Scientist: The target, a globin domain-containing protein from Pseudomonadota, offers a mostly helical surface where hydrophobic side chains lie among charges of both signs. How does a minibinder cover the greasy parts without stranding a charge away from water?

The target sequence is: MANLRQIELVQESFALVLPVTQQAAEEFYRRLFVIAPRTQGLFRHDMVEQGRKLFLTLATVVDALDRLDDILPVASALAIRHVPYGVSPNDYAAVGAALIETLAAMLGDRFDVETEAAWVSAYDLLAGAMITAAYVAKPEHVEA

The starting binder is: GYSVAELFEIAKRLMREKRDVWKEMARRYEAAMRELMERHAGEEIPEELFERFDRSFYRAAARILREKHGFSDEEAEVFLLYFLQIMTL

Computed backbone of the complex, before any changes:
Amino acid sequence: MANLRQIELVQESFALVLPVTQQAAEEFYRRLFVIAPRTQGLFRHDMVEQGRKLFLTLATVVDALDRLDDILPVASALAIRHVPYGVSPNDYAAVGAALIETLAAMLGDRFDVETEAAWVSAYDLLAGAMITAAYVAKPEHVEA
Amino acid sequence: GYSVAELFEIAKRLMREKRDVWKEMARRYEAAMRELMERHAGEEIPEELFERFDRSFYRAAARILREKHGFSDEEAEVFLLYFLQIMTL
Repeated sequence: MANLRQIELVQESFALVLPVTQQAAEEFYRRLFVIAPRTQGLFRHDMVEQGRKLFLTLATVVDALDRLDDILPVASALAIRHVPYGVSPNDYAAVGAALIETLAAMLGDRFDVETEAAWVSAYDLLAGAMITAAYVAKPEHVEA
Repeated sequence: GYSVAELFEIAKRLMREKRDVWKEMARRYEAAMRELMERHAGEEIPEELFERFDRSFYRAAARILREKHGFSDEEAEVFLLYFLQIMTL
């Protein structure tokens, strides 16, 4: 992650999405299902409610980018819970792509190259931690 | 209920003012979920079991929040509404 500039870019650009999170969620899922059609079978609930949860979670993580220790246990638990739903490590790449495309579409010129790079960096850091928590065995060779 | 923006503003205040409580609940949830997964390793976990798990967690956590951390009934409800919205994504 991200130097302070990148954190500020992510937080400031995301603030523009907060008033329209339902629209953003609809756009996100539409793009996700195009990018990775298999993911559509992972959702069996009301997509309006699912989008609400998604953007609440995203808002929480974005707010905590400068204090990730506060949020990493939450992200880990979330990732672990999704393993039995059939989420795979490759799905995280599709989610990231859909997120970036959604932000680009919604924010237009406000989503410039520097802002996009900041989002990619933040997402890769978070997704890497989540994948590690859910799919990589605990490092037993490093026990104290 | 609450909109995403409303919950987020409340959550920001709670996370800032109650950082250790938030981290404690997250670690408790993670540990309990890992235990559930281990008990059902190699088995399909039906949605009803996740729902029962979440309800059980809600009841235990609400008690801890009120009794150990001094939350009012309303504070505990808002905290857990927010917390479980995230966990049930």

Colleague: We can compare variants step by step, each against the reference, meaning the best design so far. Every structure and outcome here is a model's prediction, not an experimental result. Edited residues always belong to the binder, and the partners they touch belong to the target.

Scientist: In binder helix 4, Y82 rests on target L56 and hydrogen-bonds to T60. Where does Y82F land relative to the start?

Colleague: On par in the predictions, so the start remains the reference. Phenylalanine keeps L56 but loses T60, which suggests that the hydroxyl's hydrogen bond contributes little.

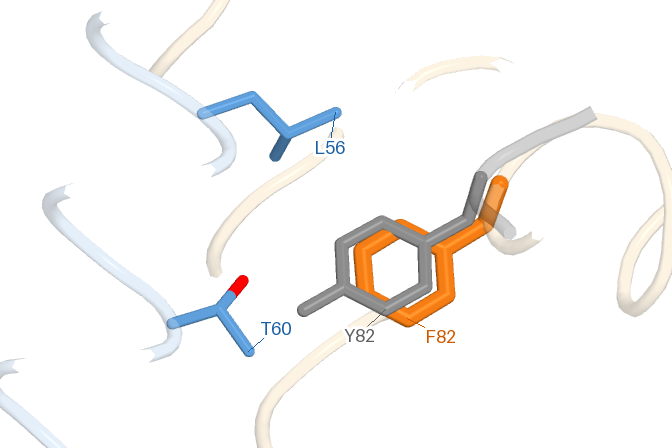
Y82F, with the old side chain gray, the new one orange, and target L56 and T60 blue. These views use one predicted model apiece and draw its polar contacts as dashes; some don't hold up in repeat predictions, and the text doesn't count them.

Scientist: F50, in helix 3, lies against target R81, P84 and Y85. What does F50L do to the strength of the complex?

Colleague: It is predicted to strengthen it greatly, and this becomes the reference. Leucine touches the same residues, so those contacts don't explain the gain, though a smaller hydrophobic side chain may fit more easily. Elsewhere, binder K23 gains a salt bridge to target D70.

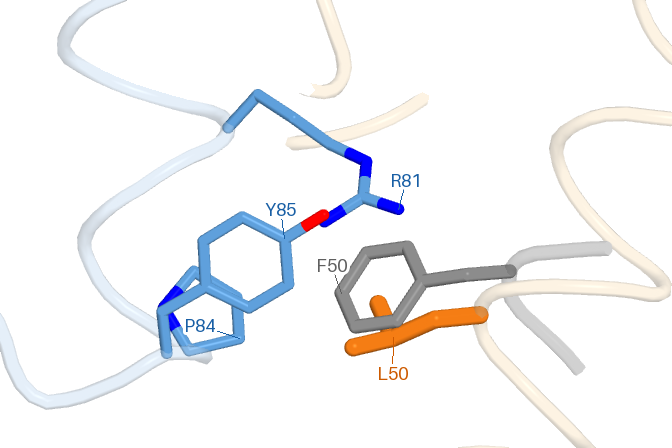
F50L beside target R81, P84 and Y85.

Scientist: In helix 2, K23 has that bridge and touches target P73, while E38 has no lasting partner. Would K23E+E38L disrupt binding?

Colleague: No, predicted binding looks undisturbed, and the reference stays. E23 keeps P73 but loses D70, and L38 makes no stable contact. The bridge seems dispensable, perhaps because water competes for those charges.

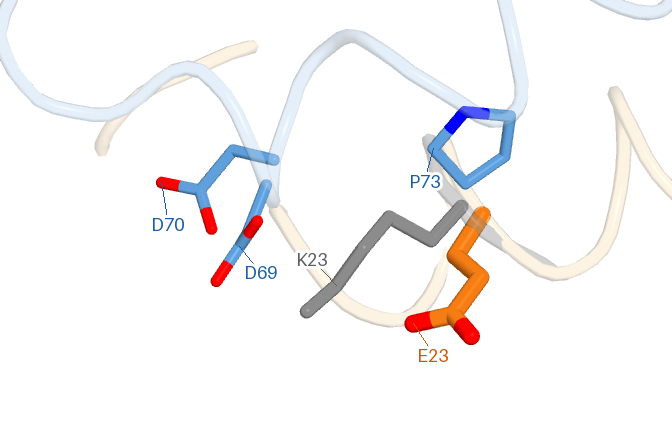
K23E beside target D69, D70 and P73.

Scientist: V4, in helix 1, grazes target R52, and Y82 still meets L56 and T60. Is V4L+Y82I better, worse or the same?

Colleague: Better, by prediction, and both edits carry forward. L4 reaches target T21 and L56, while I82 keeps L56 and gives up T60. More aliphatic cover around L56 may help, but neither edit can take the credit alone.

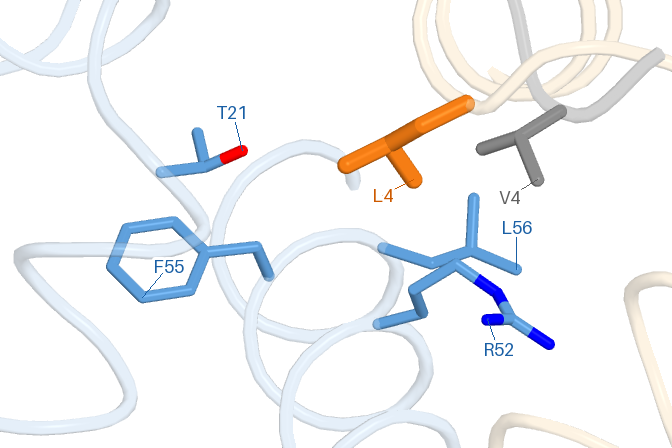
V4L among target T21, R52, F55 and L56.

Scientist: A11, in helix 1, brushes target L56 and T60, and Q85, in helix 4, leans on K53 and L56. Where does A11S+Q85D land?

Colleague: Level with the reference in the model, so neither is kept. S11 hydrogen-bonds to T60, and D85 adds a salt bridge to R52. These bonds may only repay the cost of shedding water.

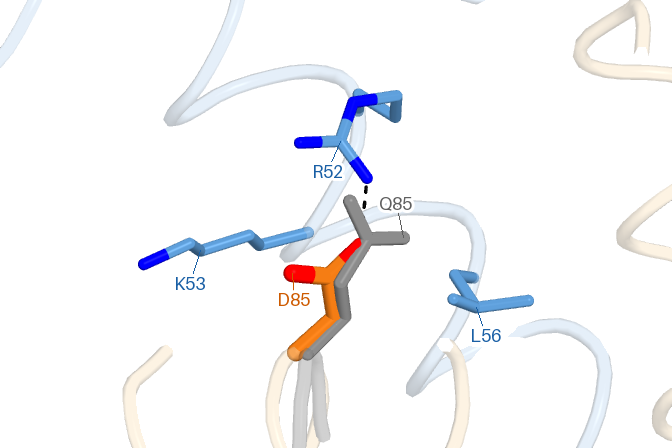
Q85D beside target R52, K53 and L56.

Scientist: L7, in helix 1, just reaches target L56, and L50 covers R81, P84 and Y85. What does L7K+L50R do to the complex?

Colleague: It weakens it severely in the prediction, and is dropped. K7 has no stable partner. R50 keeps Y85, loses P84 and brings a positive charge near R81. Repulsion and lost packing there are plausible causes, though L7K may contribute.

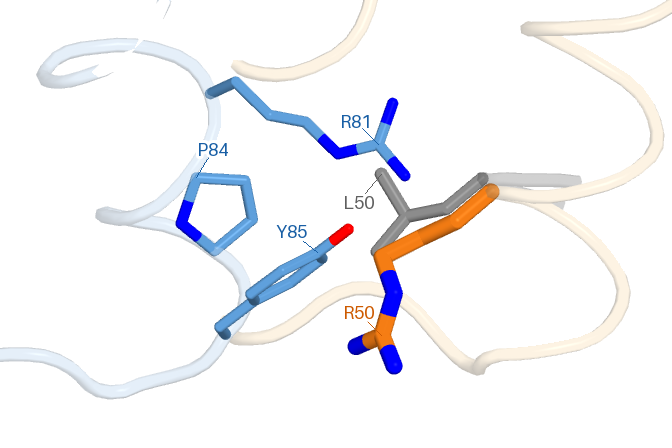
L50R beside target R81, P84 and Y85.

Scientist: K18 sits in a loop without a lasting contact, and Q85 touches target K53 and L56. Would K18Y+Q85D disrupt binding?

Colleague: No, modelled binding is about the same, and the reference holds. Y18 finds no partner either, and D85 again bridges to R52 without evident benefit.

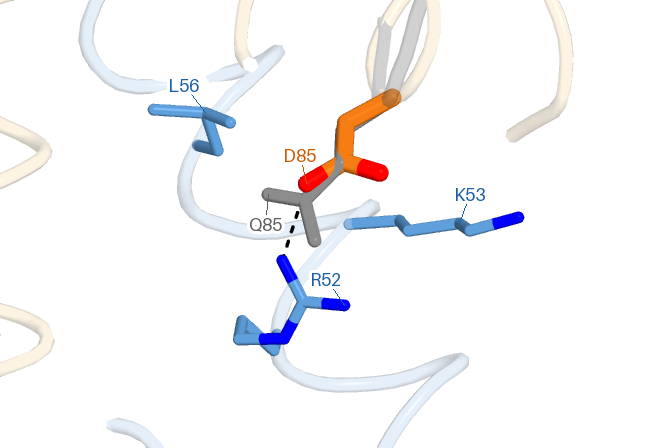
Q85D with target R52, K53 and L56.

Scientist: Take A11S alone, where alanine lightly touches target L56 and T60. Better, worse or the same?

Colleague: The same, as computed, so alanine stays. Serine again bonds to T60. That makes it unlikely that Q85D was masking a benefit from A11S earlier.

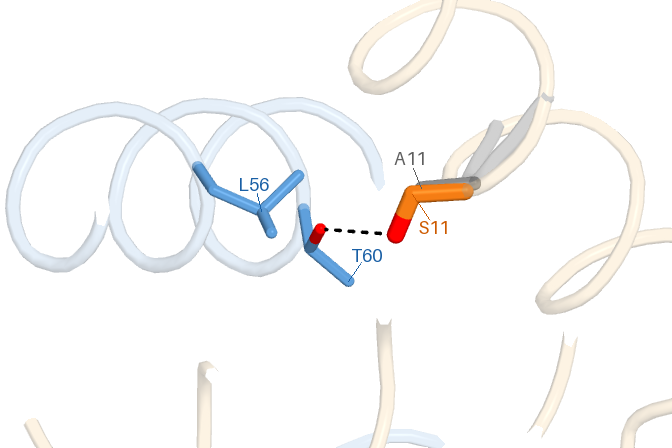
A11S beside target L56 and T60.

Scientist: In helix 3, E47 hydrogen-bonds to H45 in a target loop, and E51 has no regular partner. Where does E47D+E51K land?

Colleague: On par in the model, and it isn't adopted. D47 trades H45 for a salt bridge to R44, apparently an even exchange, and K51 remains unengaged.

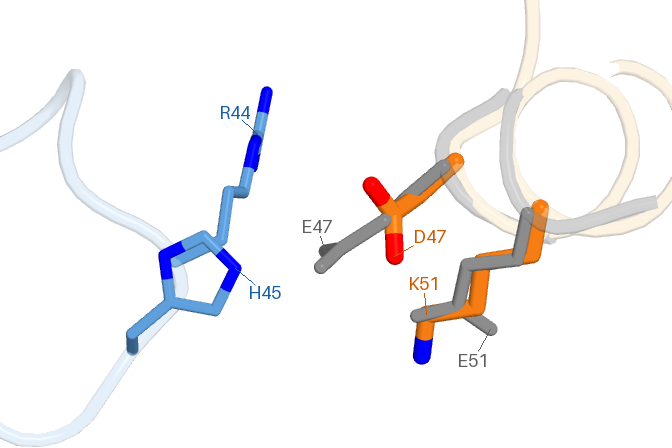
E47D+E51K with target R44 and H45.

Scientist: What does Q85N do to the complex, shortening the side chain that lies on target K53 and L56?

Colleague: Nothing notable is predicted, so glutamine stays. Asparagine keeps K53 and lets go of L56, suggesting that this position's contact with L56 matters little.

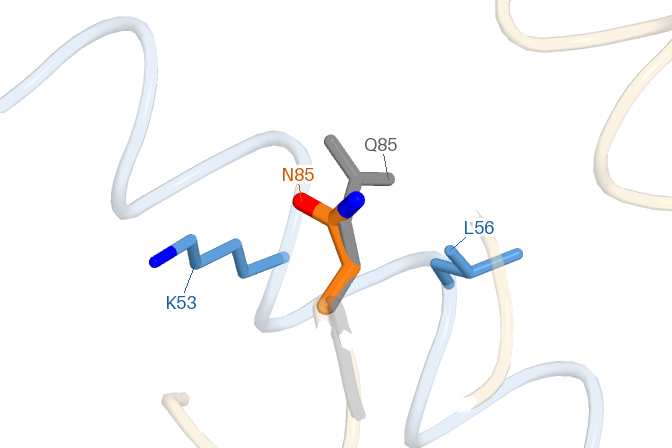
Q85N beside target K53 and L56.

Scientist: In helix 1, L7 skims target L56 and K12 rests against D63. Would L7H+K12N disrupt binding?

Colleague: No, it looks undisturbed in the model, and the reference is unchanged. H7 packs against L56 and hydrogen-bonds to R52, while N12 still meets D63. A positive charge at 12 seems unnecessary.

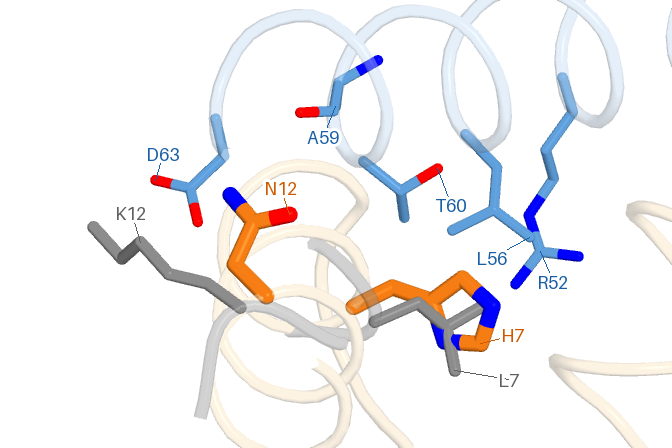
L7H+K12N with target R52, L56 and D63.

Scientist: F8, in helix 1, touches target L18 and A59, and R19, in helix 2, touches D70. Is F8I+R19P better, worse or the same?

Colleague: Better in the predictions, and both edits enter the reference. I8 sits on L56 and A59, P19 keeps D70, and binder W22 gains contact with target V74. Isoleucine may fit more snugly, or proline may steady the start of its helix; this step can't separate them.

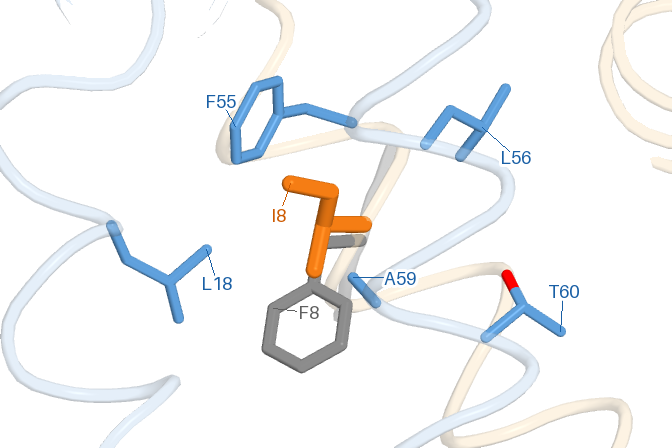
F8I among target L18, L56 and A59.

Scientist: Along helix 2, K23 bridges to target D70 and touches P73, while M33 lies on I80 and R81. Where does K23R+M33V land?

Colleague: Level, by prediction, so it isn't carried forward. Both new residues keep the old partners, probably because one preserves the charge and the other the hydrophobic character.

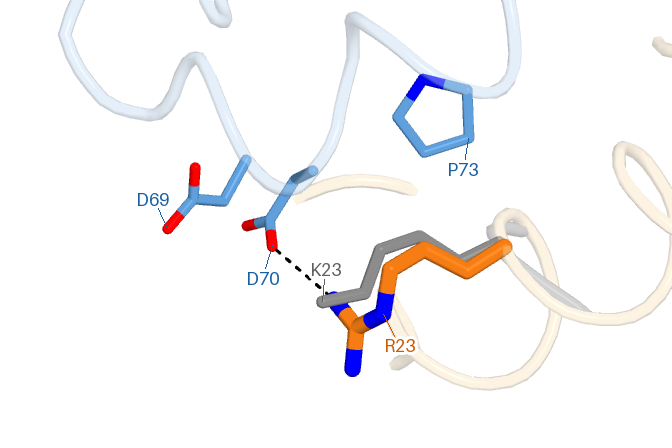
K23R beside target D69, D70 and P73.

Scientist: M15, in helix 1, contacts target D70 and I71. What does M15L do to the strength of the complex?

Colleague: Nothing notable in the model, and methionine stays. Leucine makes only glancing contact with T60, A64, R67, D70 and I71, so close packing here appears optional.

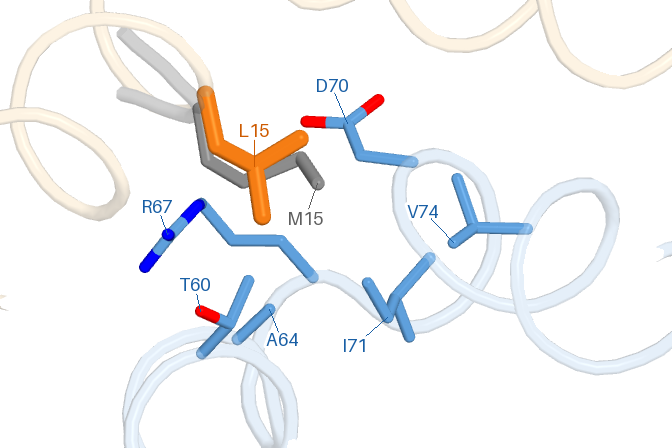
M15L among target T60, A64, R67, D70 and I71.

Scientist: In helix 2, Y29 lies against target R81 and hydrogen-bonds to it. R34 touches I80 and bonds to the backbone of A133. Would Y29K+R34Y disrupt binding?

Colleague: Yes, predicted binding is weaker, and the pair is dropped. K29 loses the hydrogen bond and puts a positive charge beside R81. Y34 keeps the old contacts and adds K138. That points toward Y29K, though it isn't isolated.

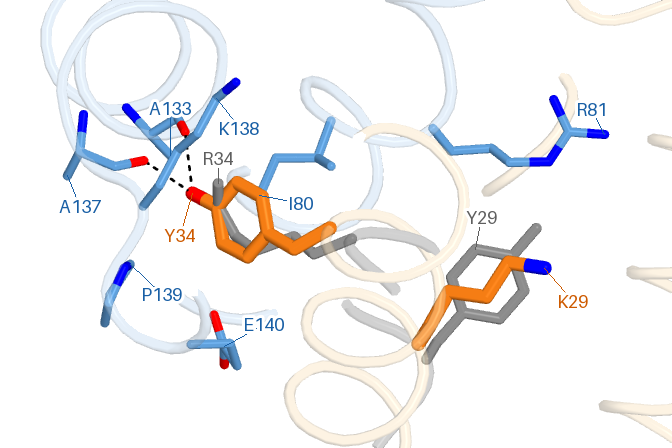
Y29K+R34Y with target I80, R81, A133 and K138.

Scientist: I8 sits on target L56 and A59, and L50 on R81, P84 and Y85. Is I8Y+L50F better, worse or the same?

Colleague: Worse, as computed, so the reference stands. Y8 swaps L56 for L18, F50 keeps the same partners, and binder Y2 loses its backbone hydrogen bond to target R52. Aromatic bulk may fit poorly at either position, but only at 50 does an earlier single edit support that.

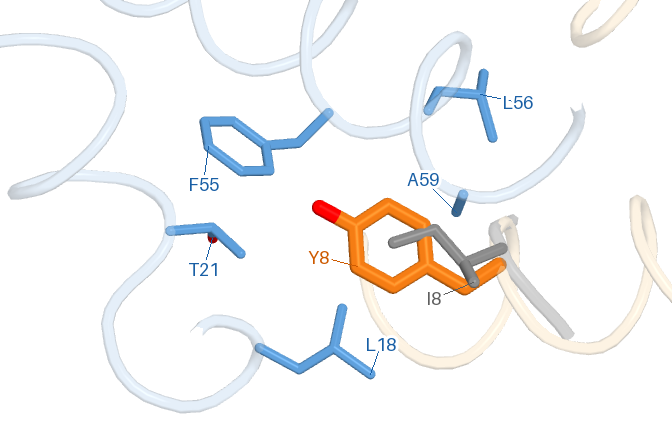
I8Y among target L18, L56 and A59.

Scientist: M33 meets target I80 and R81, and Q85 meets K53 and L56. Where does M33F+Q85D land?

Colleague: On par in the predictions, with neither retained. F33 adds P84, while D85 keeps K53, loses L56 and sits near the like charge of E49. Both positions may be tolerant, or their effects may cancel.

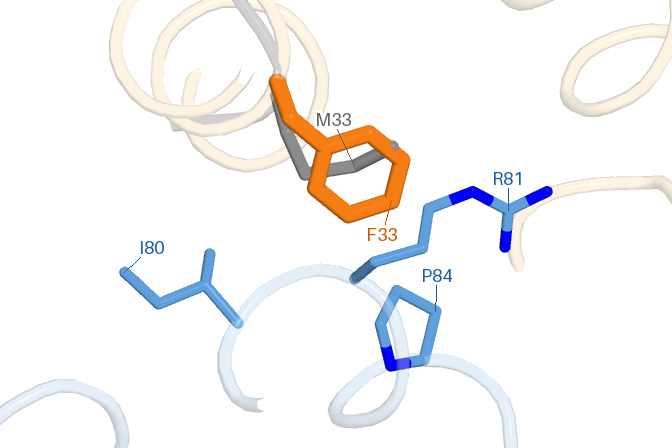
M33F beside target I80, R81 and P84.

Scientist: M15 rests on target D70 and I71, and L50 on R81, P84 and Y85. What does M15Y+L50E do to the complex?

Colleague: It is predicted to weaken it, and is set aside. Y15 touches T60, I71 and V74. E50 bridges to R44 and keeps Y85, but leaves R81 and P84. Lost hydrophobic cover may outweigh the new bridge, although the tyrosine could share the blame.

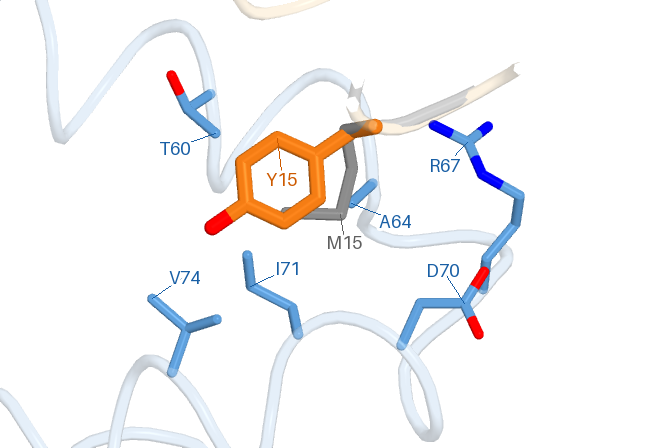
M15Y among target T60, D70, I71 and V74.

Scientist: In helix 4, Q85 touches target K53 and L56, and M87 nestles against V74, A77 and L78. Would Q85D+M87P disrupt binding?

Colleague: Yes, severely in the model, so the reference remains. The binder shifts on the target, P87 touches H45 instead of the hydrophobic patch, and D85 keeps only K53. Q85D is tolerated in other pairings, so proline is the likelier cause: it lacks methionine's reach and can distort a helix.

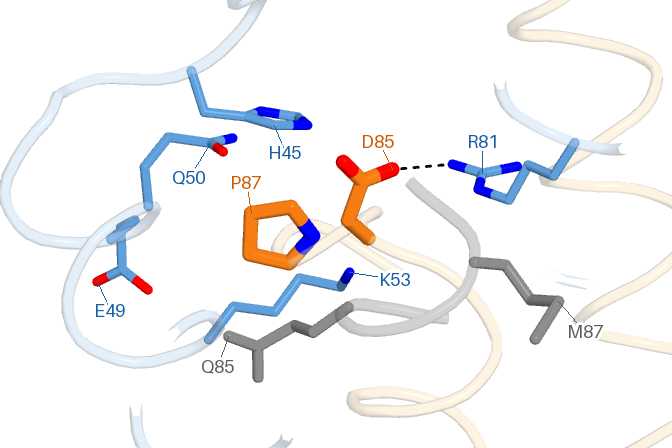
Q85D+M87P near target H45, E49 and K53, with the old binder laid onto the new pose.

Scientist: Which design ranks highest overall?

Colleague: The one carrying V4L+F8I+R19P+F50L+Y82I. It is predicted to bind far better than the start, and its interface is modelled with confidence.

Its sequence is: GYSLAELIEIAKRLMREKPDVWKEMARRYEAAMRELMERHAGEEIPEELLERFDRSFYRAAARILREKHGFSDEEAEVFLLIFLQIMTL

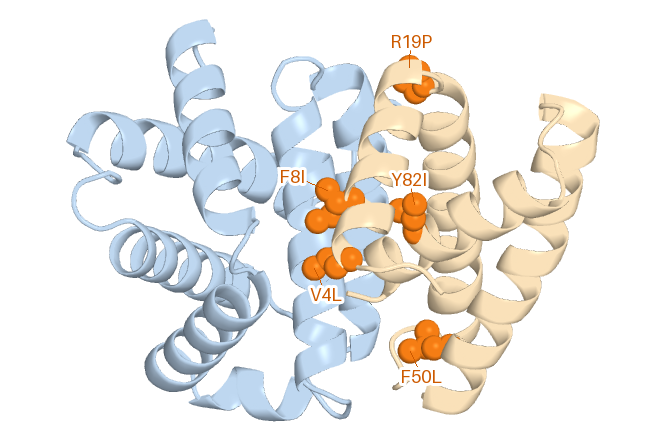
The final complex, with the target pale blue, the binder pale orange, and side chains that differ from the start as orange spheres.

Scientist: So what does this target want from a binder?

Colleague: The predictions favor medium-sized aliphatic side chains on its hydrophobic patches. The clearest case is leucine at binder position 50, against target R81, P84 and Y85. Binder L4, I8 and I82 gather around target L56, and binder P19 begins helix 2, though their support comes from paired edits. Binder M87 appears to anchor the interface on target V74, A77 and L78. Around target R81, the favored design keeps a hydrogen bond from binder Y29 and a salt bridge from binder D54, which no step varies.

Extra polar bonds from binder positions 7, 11 and 85 bring no predicted gain, and positions 23 and 33 seem permissive. The predictions argue against a positive charge near target R81, a charged or aromatic residue at binder position 50, and proline in place of binder M87.